# Shaping a nanobody against a fungal lipid transfer protein

A tyrosine on a β-strand, offering both a ring to pack against and a hydroxyl for hydrogen bonding, is the landmark of this site on the phosphatidylglycerol/phosphatidylinositol transfer protein from Pleosporales. The binder is a 120-residue nanobody. Every structure and every outcome described here is computed, and none is measured.

Target sequence: MHLLVFWLFLCHDSLAAQALKSRAVPPGDTPFRFCNDTKNADIFTIGLIQLDPKPVLIDQVFHVNAYGNFSKDVPGNSTLKAHGVYENYHPGHNFTTNFCDYVVSIDQIGNDQCPPKKGPALVVFEGFTSPWDLPFGHYSWRFEAFTPQQERLFCVEADVCLDRDDDDPRNGDTCPPVKERGSYIRELQHFIANR

Starting nanobody: QVQLQESGGGLVQAGGSLRLSCAASGRNVGDYNFAWFRQTPGKEREFVAAIISVDDFTLYADSVKGRLTISRGNAKNTVSLQMNVLKPDDTAVYYCAAYQVRSGKIYYYWGQGTQVTVSS

In silico complex, binder last:
Amino acid sequence: MHLLVFWLFLCHDSLAAQALKSRAVPPGDTPFRFCNDTKNADIFTIGLIQLDPKPVLIDQVFHVNAYGNFSKDVPGNSTLKAHGVYENYHPGHNFTTNFCDYVVSIDQIGNDQCPPKKGPALVVFEGFTSPWDLPFGHYSWRFEAFTPQQERLFCVEADVCLDRDDDDPRNGDTCPPVKERGSYIRELQHFIANR
Amino acid sequence: QVQLQESGGGLVQAGGSLRLSCAASGRNVGDYNFAWFRQTPGKEREFVAAIISVDDFTLYADSVKGRLTISRGNAKNTVSLQMNVLKPDDTAVYYCAAYQVRSGKIYYYWGQGTQVTVSS
């Protein structure tokens, strides 16, 4: 009885220690969050995400700055998968592309080209919110990346509401104003004041 | 533009400690990210540590984790690298850098470097 209970505690402690090392780092004032199933085995442990501009605007290029650590080299034929749901219209849309297709900059020791190498890195992703493809409204996104061997790099989710830009008097008709969504307003104001 | 001045380098015995300092001057220096790099002759520059303007988030190279600590002063115009349990392999020129990420591009400003020598 005593030895059996001791072994059960050791197993539970080990699993809890692994879960604690899987960084539950909320991005600062961004819509990004880690997926509920984020794993210690994920290759890219993201410590900070920054969004530029903040908030994401319609008909604009945007960048996602991901600071983190790669536990191994990333193969060049790794994939990025995105799943998006517009206004709860299921089953949603899936996109798969080469991981590097959306990477515009990498800052790493001895490597400024995609794919990334093992070690600490800044990876800058680029996207575009085409008004032809993206009606105004709420989007739930899930982004995952995988090696060809199906080892996951990362998983992040974001809830984004797209409306007309700040200069349009109809901004807020579809989505709450950025300042009502809290920290987006503070980050946008800070970003603009420091440009 | 940002101008950077390193200080605190010198000669130290193995197992000793040293504190490097980087003074930043210019507009909005508190909004910059800062990093320390090091370089030995004939080798590429090696990342040591970074401190990100948001939340003072820190990153470290595996070779220095637990021994070196980056920090930023309360006024955000000074960045330090506390170096403990120094090894001969830590001998290098240490460079302070400030950087920004703007429109998907990374822009660096470099200090002149300060020599750290760790003797056996």
């Amino acid at each position: 009885m005593h030895l059996l209970v001791f072994w059960l505690f050791l197993c539970h402690d080990s699993l809890a220690a692994q879960a604690l090392k899987s960084r539950a780092v909320p991005p600062g004032d961004t819509p990004f969050r880690f997926c509920n199933d984020t794993k210690n085995a994920d290759i890219f442990t993201i410590g900070l995400i920054q969004l530029d501009p903040k908030p994401v605007l319609i008909d604009q290029v945007f960048h996602v700055n991901a600071y983190g650590n790669f536990s191994k080299d990333v193969p060049g034929n790794s994939t990025l998968k995105a799943h998006g749901v517009y206004e709860n219209y299921h089953p949603g849309h899936n996109f798969t592309t080469n991981f590097c297709d959306y990477v515009v900059s990498i800052d790493q020791i001895g490597n400024d080209q995609c794919p990334p190498k093992k070690g600490p890195a800044l990876v800058v992703f680029e996207g575009f919110t085409s008004p032809w493809d993206l009606p105004f409204g709420h989007y739930s996104w899930r982004f995952e990346a995988f090696t060809p061997q199906q080892e996951r790099l990362f998983c992040v989710e974001a809830d984004v509401c797209l409306d007309r830009d700040d200069d349009d008097p109809r901004n807020g008709d579809t989505c709450p104003p950025v300042k009502e969504r809290g920290s987006y307003i503070r980050e946008l104001q800070h970003f603009i004041a420091n440009r | 533009q940002v101008q950077l001045q390193e200080s605190g380098g010198g000669l130290v015995q193995a197992g000793g400690s040293l504190r490097l300092s980087c003074a930043a001057s210019g507009r909005n220096v508190g909004d910059y990210n800062f990093a320390w790099f090091r370089q030995t002759p004939g080798k590429e520059r090696e990342f040591v540590a970074a401190i990100i303007s948001v939340d003072d988030f820190t990153l470290y190279a595996d070779s220095v984790k637990g021994r070196l600590t980056i920090s930023r002063g309360n006024a955000k115009n000074t960045v330090s690298l506390q170096m403990n349990v120094l090894k001969p392999d830590d001998t290098a020129v240490y460079y302070c850098a400030a950087y920004q990420v703007r429109s998907g591009k990374i822009y660096y400003y470099w200090g002149q470097g300060t020599q750290v020598t760790v003797s056996s």

Residues are numbered sequentially along each chain, without an antibody numbering scheme, and edits always refer to the binder.

In the starting model, the landmark, target Tyr67, hydrogen-bonds to Asn33 of the binder's CDR1. In CDR2, Ile52, Val54, Phe57 and Leu59 together cover target Gly47, Leu48 and Tyr67. Framework Phe47 rests on target Ile109 and Pro120, while CDR3 reaches target Asn65, Ser105, Asp107 and Leu122. Each round edits the running best, initially this design.

## Round 1: F57I+Y99R+K105N+I106V

Under F57I+Y99R+K105N+I106V, interaction with the target is predicted to be strongly disfavoured. No reliable pose emerges, so only the old contacts can guide us. The edits remove the CDR2 ring lying on target Gly47 and Leu48 and shorten CDR3 Ile106, which meets target Ser105, Asp107 and Leu122. Elsewhere in CDR3, a charge arrives near target Tyr67 and another leaves the vicinity of Ser105. Any of these could be responsible.

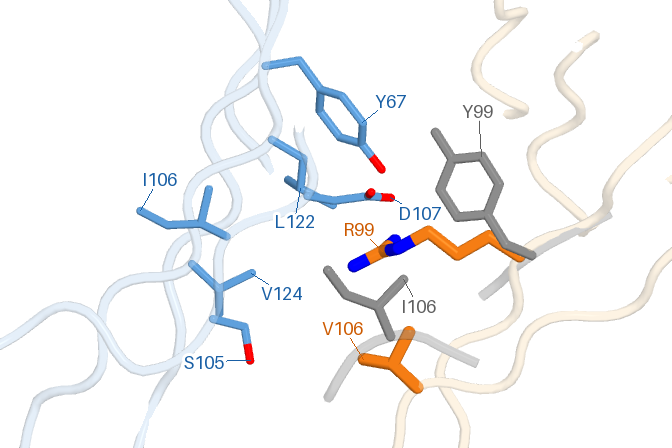
Y99R and I106V laid onto the earlier pose near target Tyr67, Asp107 and Leu122, with old side chains grey, new ones orange and target residues blue. Each close-up shows one of several predicted models, with close polar atoms joined by dashes; the text counts only contacts that most of the models share.

## Round 2: N33Y+I52F+Y99W+G104S

Variant N33Y+I52F+Y99W+G104S is predicted to lower affinity sharply. Again the model cannot place the binder with confidence. Binder positions 33, 52 and 99 all border target Tyr67 and all grow larger, so crowding is plausible. Gly104, whose backbone bonds to target Ser105, also acquires a side chain.

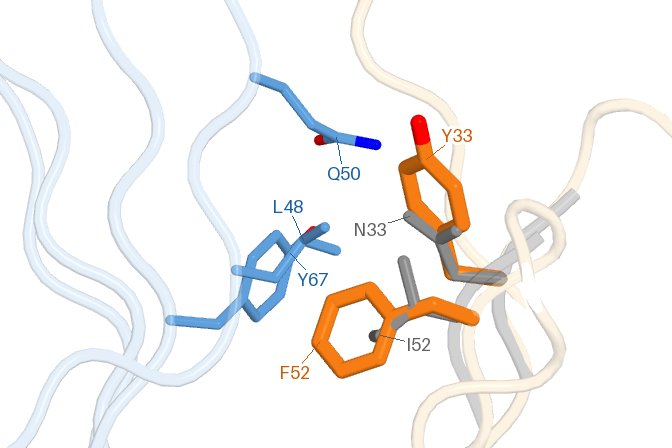
I52F and N33Y laid onto the earlier pose beside target Leu48, Gln50 and Tyr67.

## Round 3: D55E+Y99F+R102K+I106G

By prediction, D55E+Y99F+R102K+I106G may well bind more tightly than the running best, and it takes over that role. The longer Glu55 in CDR2 reaches target Pro27. In CDR3, Phe99 grazes target Tyr67 as the tyrosine did, Lys102 brushes Asp52, and Gly106 gives up the isoleucine's packing.

Elsewhere, binder Val54 gains target Gln50, Phe57 gains Tyr67, and Asp62 forms a salt bridge with Lys118, although Val101 leaves Asn65 and Tyr108 stops packing on Asp107. The binder may be seating itself better, but this round cannot credit one edit.

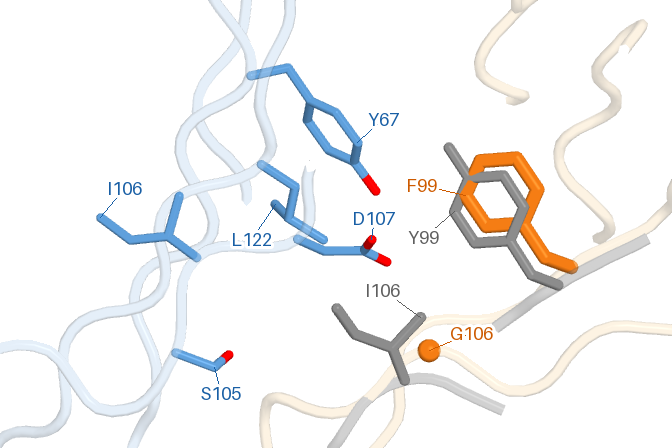
I106G and Y99F with target Tyr67, Ser105, Asp107 and Leu122.

## Round 4: G104K

With G104K, the modelled interaction is heavily disfavoured. This single CDR3 edit leaves no dependable pose. Gly104 bonds to target Ser105 through its backbone, and glycine suits tight spaces and unusual backbone angles. A long, charged side chain may not fit there.

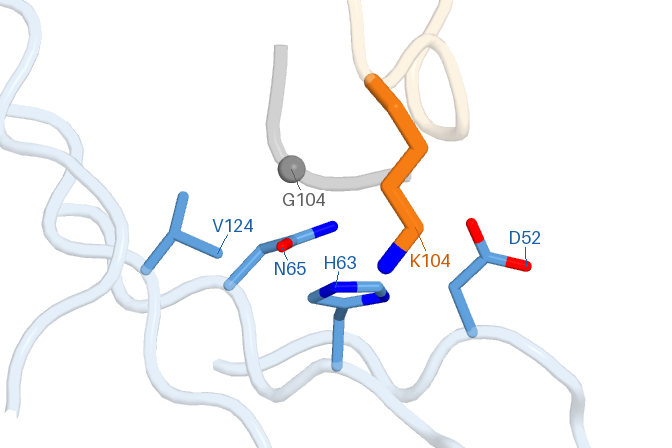
G104K laid onto the earlier pose near target Asp52, His63, Asn65 and Val124.

## Round 5: I52L+F57E+L59T+F99Y

Variant I52L+F57E+L59T+F99Y is computed to be strongly affinity-lowering, and its pose is uncertain. The three CDR2 residues being replaced cover target Gly47, Leu48, Tyr67 and Gly68. Putting a carboxylate and a small polar group on this largely nonpolar patch is a likely cost. The reshaped residue 52 and the hydroxyl restored at 99 cannot be judged separately.

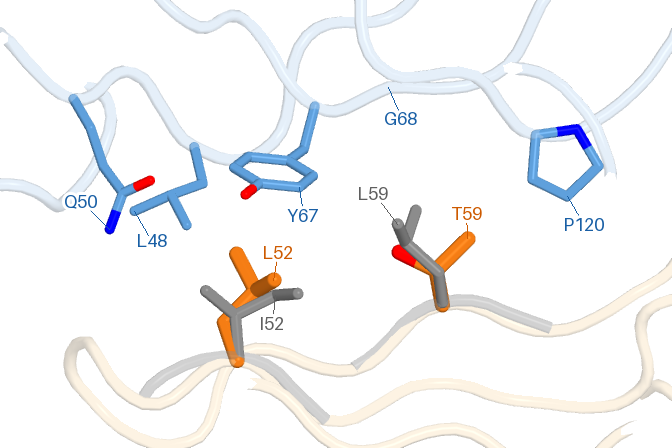
I52L and L59T laid onto the earlier pose by target Leu48, Tyr67, Gly68 and Pro120.

## Round 6: S103T

Taken alone, S103T is expected to bind about as tightly as the running best, which stays in place. CDR3 Ser103 only skims target Asp52 and His63, whereas Thr103 makes a backbone hydrogen bond to Asp52. A new bond need not bring a net gain, perhaps because it replaces one with water.

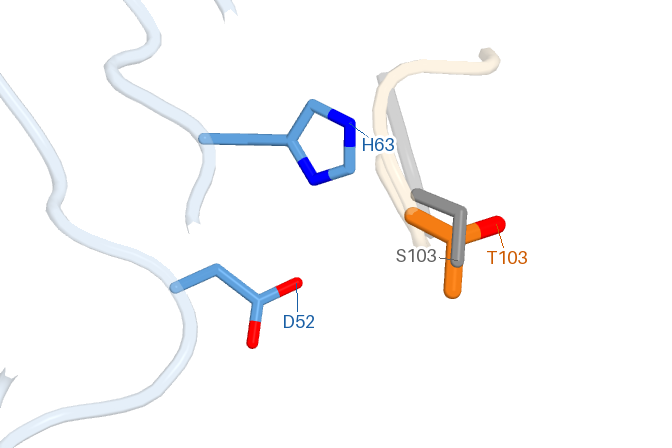
S103T beside target Asp52 and His63.

## Round 7: V101A

Under V101A, binding is predicted to suffer greatly. CDR3 Val101 packs against target Leu122, while alanine makes only glancing contact with Asp52 and Asn65. Binder Asn33 regains its bond to target Tyr67, but the salt bridge from Asp62 to target Lys118 disappears. The valine's branched, nonpolar bulk appears to help seat the loop.

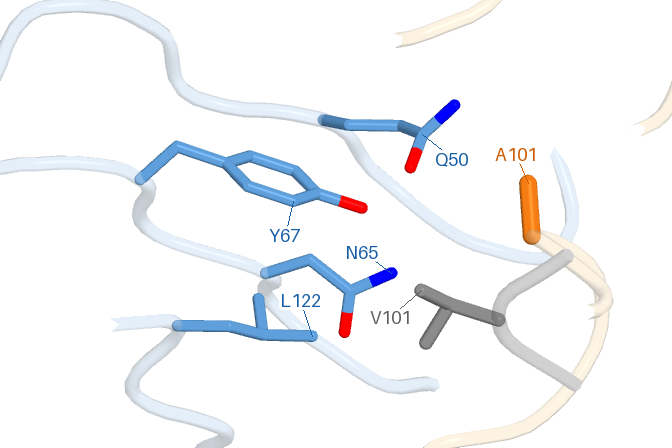
V101A among target Gln50, Asn65, Tyr67 and Leu122.

## Round 8: F99V

Variant F99V is modelled as severely affinity-lowering. No trustworthy pose remains, although Phe99 has only slight contact with target Tyr67. The contacts do not explain so large an effect; the ring may support the shape of CDR3.

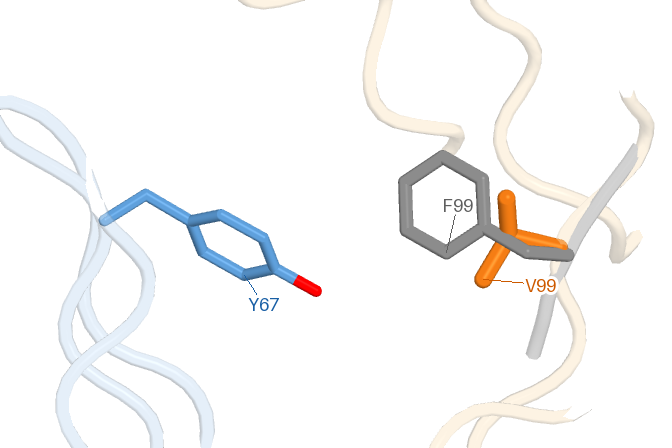
F99V laid onto the earlier pose next to target Tyr67.

## Round 9: G104L

On its own, G104L is expected to bind far less tightly than the running best. Leu104 keeps the backbone bond to target Ser105 and adds packing on His63 and Val104. Binder Tyr108 also packs on target Asp107 again, while Asp62 loses its salt bridge. Since lysine fares badly here too, side-chain bulk or the loss of glycine's flexibility is a likelier cause than charge.

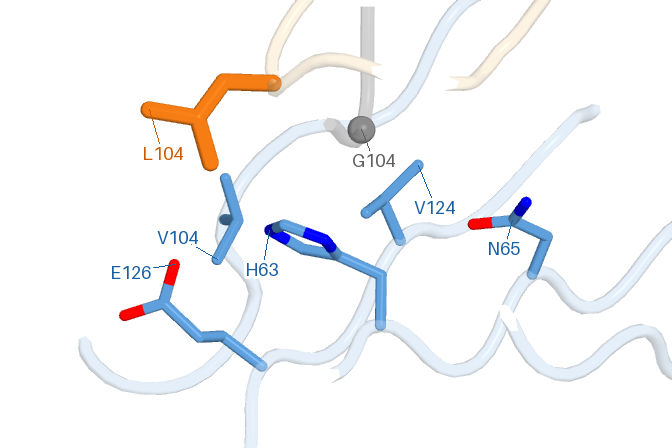
G104L with target His63, Asn65, Val104 and Val124.

## Round 10: V54D+Q100L+S103G

Under V54D+Q100L+S103G, the computed interaction is favoured, and this variant becomes the running best. In CDR2, Asp54 keeps the valine's contact with target Leu48 but not with Gln50. In CDR3, residue 100 makes no lasting contact before or after, and Gly103 forms a backbone bond to target Asp52 as Gly104 loses its bond to Ser105. Another glycine may let the loop settle differently, though the edits are not tested apart.

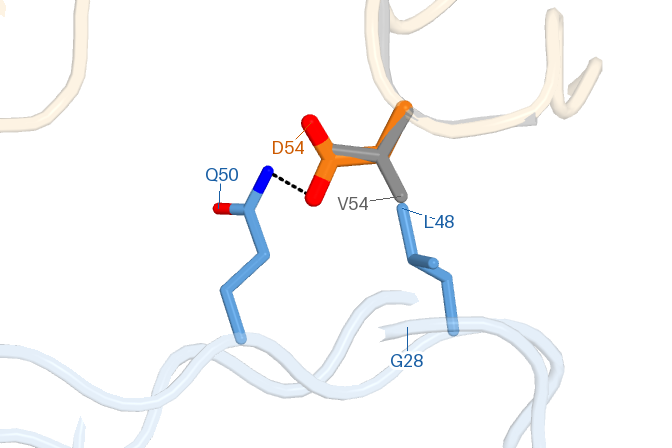
V54D near target Gly28, Leu48 and Gln50.

## Round 11: Y108K

Variant Y108K is predicted to enhance affinity and is carried forward. CDR3 Tyr108 offers a hydrogen bond to target Asp107. Lysine forms a salt bridge with that residue, bonds to the backbone of Asp107 and Gln108, and packs along Gln108. A flexible chain ending in a positive charge seems well matched to this loop's carboxylate and backbone carbonyls.

The neighbours adjust as well: binder Phe99 now packs on target Gln108 and Ile109, and Val101 moves from Leu122 to Ile106.

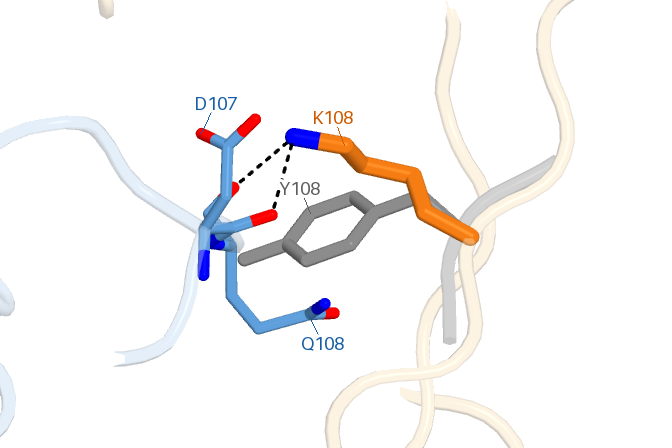
Y108K with target Asp107 and Gln108.

## Round 12: F99N+V101L+K102R+Y107Q

According to the prediction, F99N+V101L+K102R+Y107Q may well bind much less tightly than the running best. It yields no credible pose. Binder Lys102 and Tyr107 are marginal contacts, whereas Phe99 and Val101 pack on the target loop at Ile106, Gln108 and Ile109. Losing the ring at 99 is a reasonable suspect, given round 8.

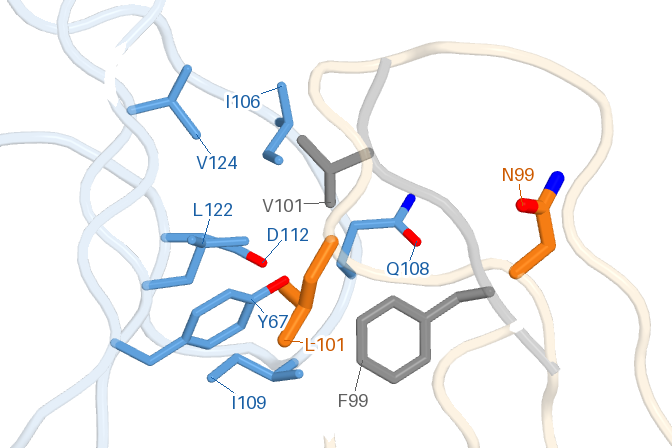
V101L and F99N laid onto the earlier pose near target Ile106, Gln108, Ile109 and Leu122.

## Round 13: E55Y+G104H+K105Y+G106Y

With E55Y+G104H+K105Y+G106Y, interaction is computed to be strongly disfavoured. Tyr55 packs on target Pro27 and Gly28, which glutamate now only brushes, and Tyr106 bonds to target Asp107. However, His104 loses the backbone bond that glycine now makes to target His63, and Tyr105 finds no stable partner. Binder Phe99 and Val101 both lose their packing on the target loop, suggesting that the added rings displace CDR3.

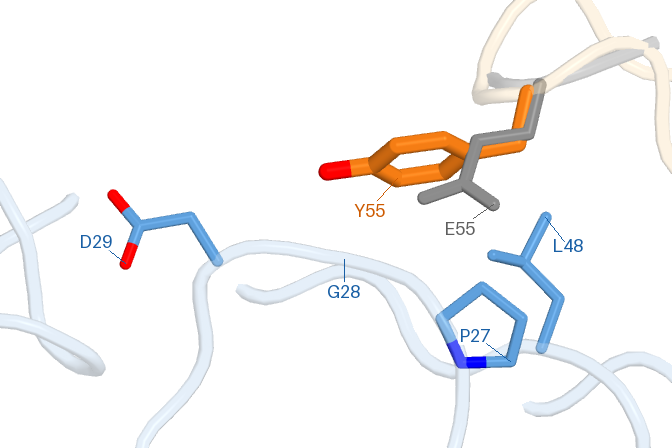
E55Y beside target Pro27, Gly28, Asp29 and Leu48.

## Round 14: G103H

Variant G103H is predicted to roughly preserve affinity and is not adopted. Histidine keeps the backbone bond to target Asp52. As with threonine in round 6, binder position 103 seems to tolerate a larger side chain, probably because its backbone makes the contact.

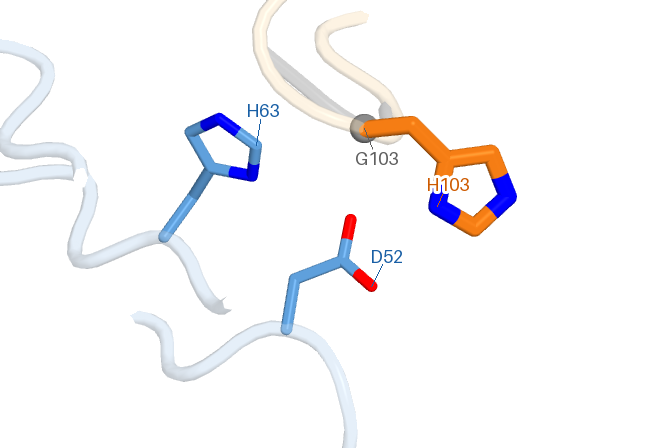
G103H next to target Asp52 and His63.

## Round 15: I52V+G103A+G106S+Y107R

Taken together, I52V+G103A+G106S+Y107R is expected to bind far more weakly than the running best. Val52 still contacts target Leu48 and Tyr67, and Ser106 bonds to target Asp107. Ala103 loses the bond to target Asp52, and Arg107 loses the tyrosine's light touch on Gln108. Binder Val101 regains target Leu122, but Leu59 leaves Tyr67 and Phe99 leaves Gln108 and Ile109. Both nonpolar patches appear to loosen, with no single edit clearly responsible.

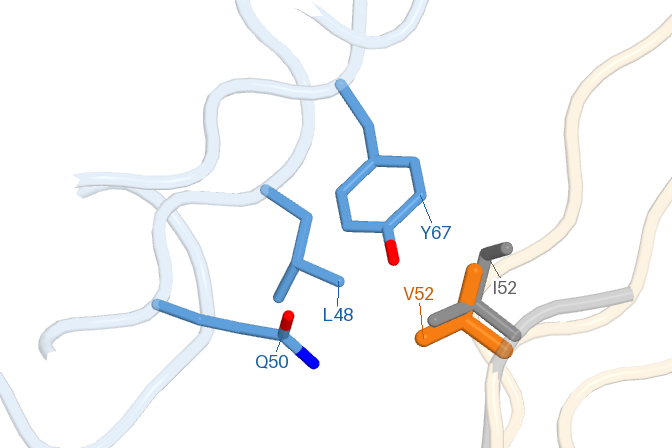
I52V with target Leu48, Gln50 and Tyr67.

## Round 16: D54S+F57M+L59M+K102R

Under D54S+F57M+L59M+K102R, the modelled interaction is greatly disfavoured, and no pose can be trusted. Asp54, which by now hydrogen-bonds to target Gln50, is replaced, as are Phe57 and Leu59 around target Tyr67. Methionine is nonpolar but flexible, so this patch may need shape as well as hydrophobicity. The serine and the peripheral arginine could also contribute.

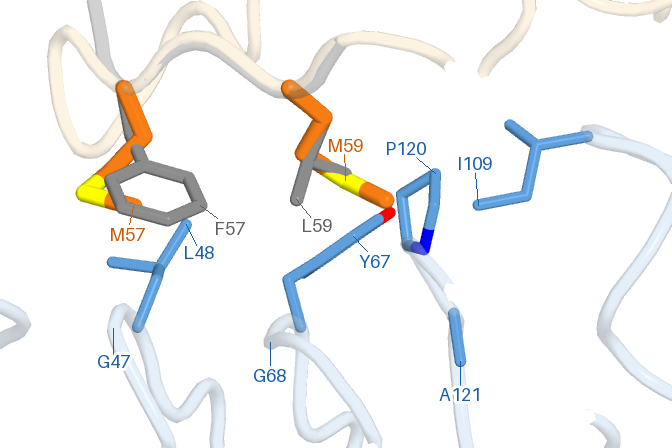
L59M and F57M laid onto the earlier pose near target Leu48, Tyr67, Gly68 and Pro120.

## Round 17: G106I

Variant G106I is predicted to be affinity-lowering. The restored isoleucine packs on target Ser105, Ile106, Asp107, Leu122 and Val124, where glycine has only faint contacts, but the pose shifts. Binder Phe57 trades target Tyr67 for Pro27, and Phe99 picks up Tyr67 and Leu122, while Phe47 loses Ile109 and Asp54 loses Leu48. Good local packing apparently comes at the expense of the wider fit, which suggests that I106G helps in round 3.

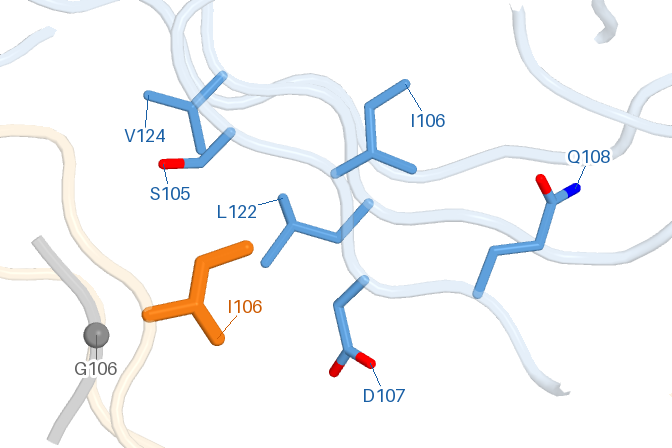
G106I among target Ser105, Ile106, Asp107, Leu122 and Val124.

## Round 18: D54E+V101H+K108Y

By prediction, D54E+V101H+K108Y may well bind less tightly than the running best. Glu54 keeps its bond to target Gln50 and adds a salt bridge with target Lys54. His101 exchanges target Ile106 for Asp107 and Leu122. Tyr108 bonds to target Asp107 and Gly110 but cannot form the lysine's salt bridge.

Binder Asn33 and Asp62 recover their polar contacts, yet Leu59 loses target Tyr67, Phe99 loses Gln108, and Gly104 loses His63. Reversing round 11 probably accounts for part of the decline.

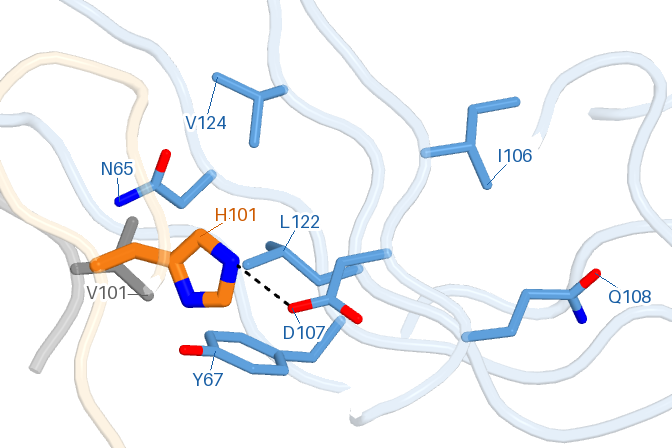
V101H with target Asn65, Ile106, Asp107 and Leu122.

## The resulting design

The best design overall is that of round 11, carrying V54D+D55E+Y99F+Q100L+R102K+S103G+I106G+Y108K. It is predicted to bind far better than the start, and its interface is modelled with confidence.

Final nanobody: QVQLQESGGGLVQAGGSLRLSCAASGRNVGDYNFAWFRQTPGKEREFVAAIISDEDFTLYADSVKGRLTISRGNAKNTVSLQMNVLKPDDTAVYYCAAFLVKGGKGYKYWGQGTQVTVSS

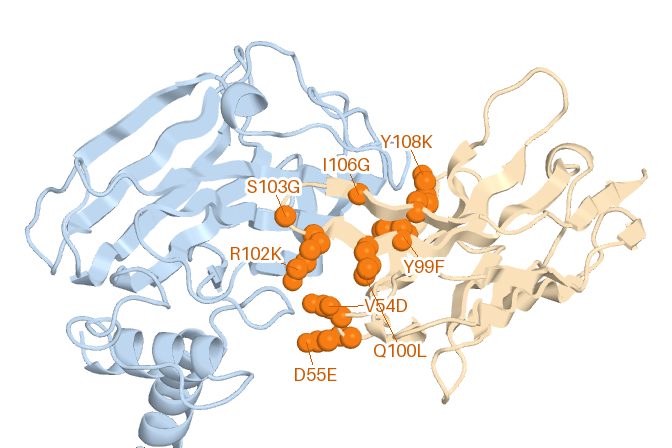
The whole final complex, with the target pale blue, the binder pale orange and side chains that differ from the start as orange spheres.

## What this target wants

The predictions favour a shaped, nonpolar cover for the target's strands around Leu48 and Tyr67. Binder Ile52, Phe57 and Leu59 supply it, with Asp54 bonding to target Gln50 at its edge. Every variant that alters those three fares badly, though always alongside other edits. Framework Phe37 and Phe47 extend the cover to target Ile109.

Against the target loop from Ile106 to Ile109, the models favour phenylalanine at binder position 99, valine at 101 and lysine at 108, the last pairing with target Asp107. The tip of CDR3 binds through its backbone to target Asp52 and His63. There, glycine is preferred at 104 and 106, while 103 accepts several side chains.

The predictions argue against shrinking binder residues 99 or 101, adding bulk at 104 or 106, and accepting new local contacts that unseat the rest of the interface.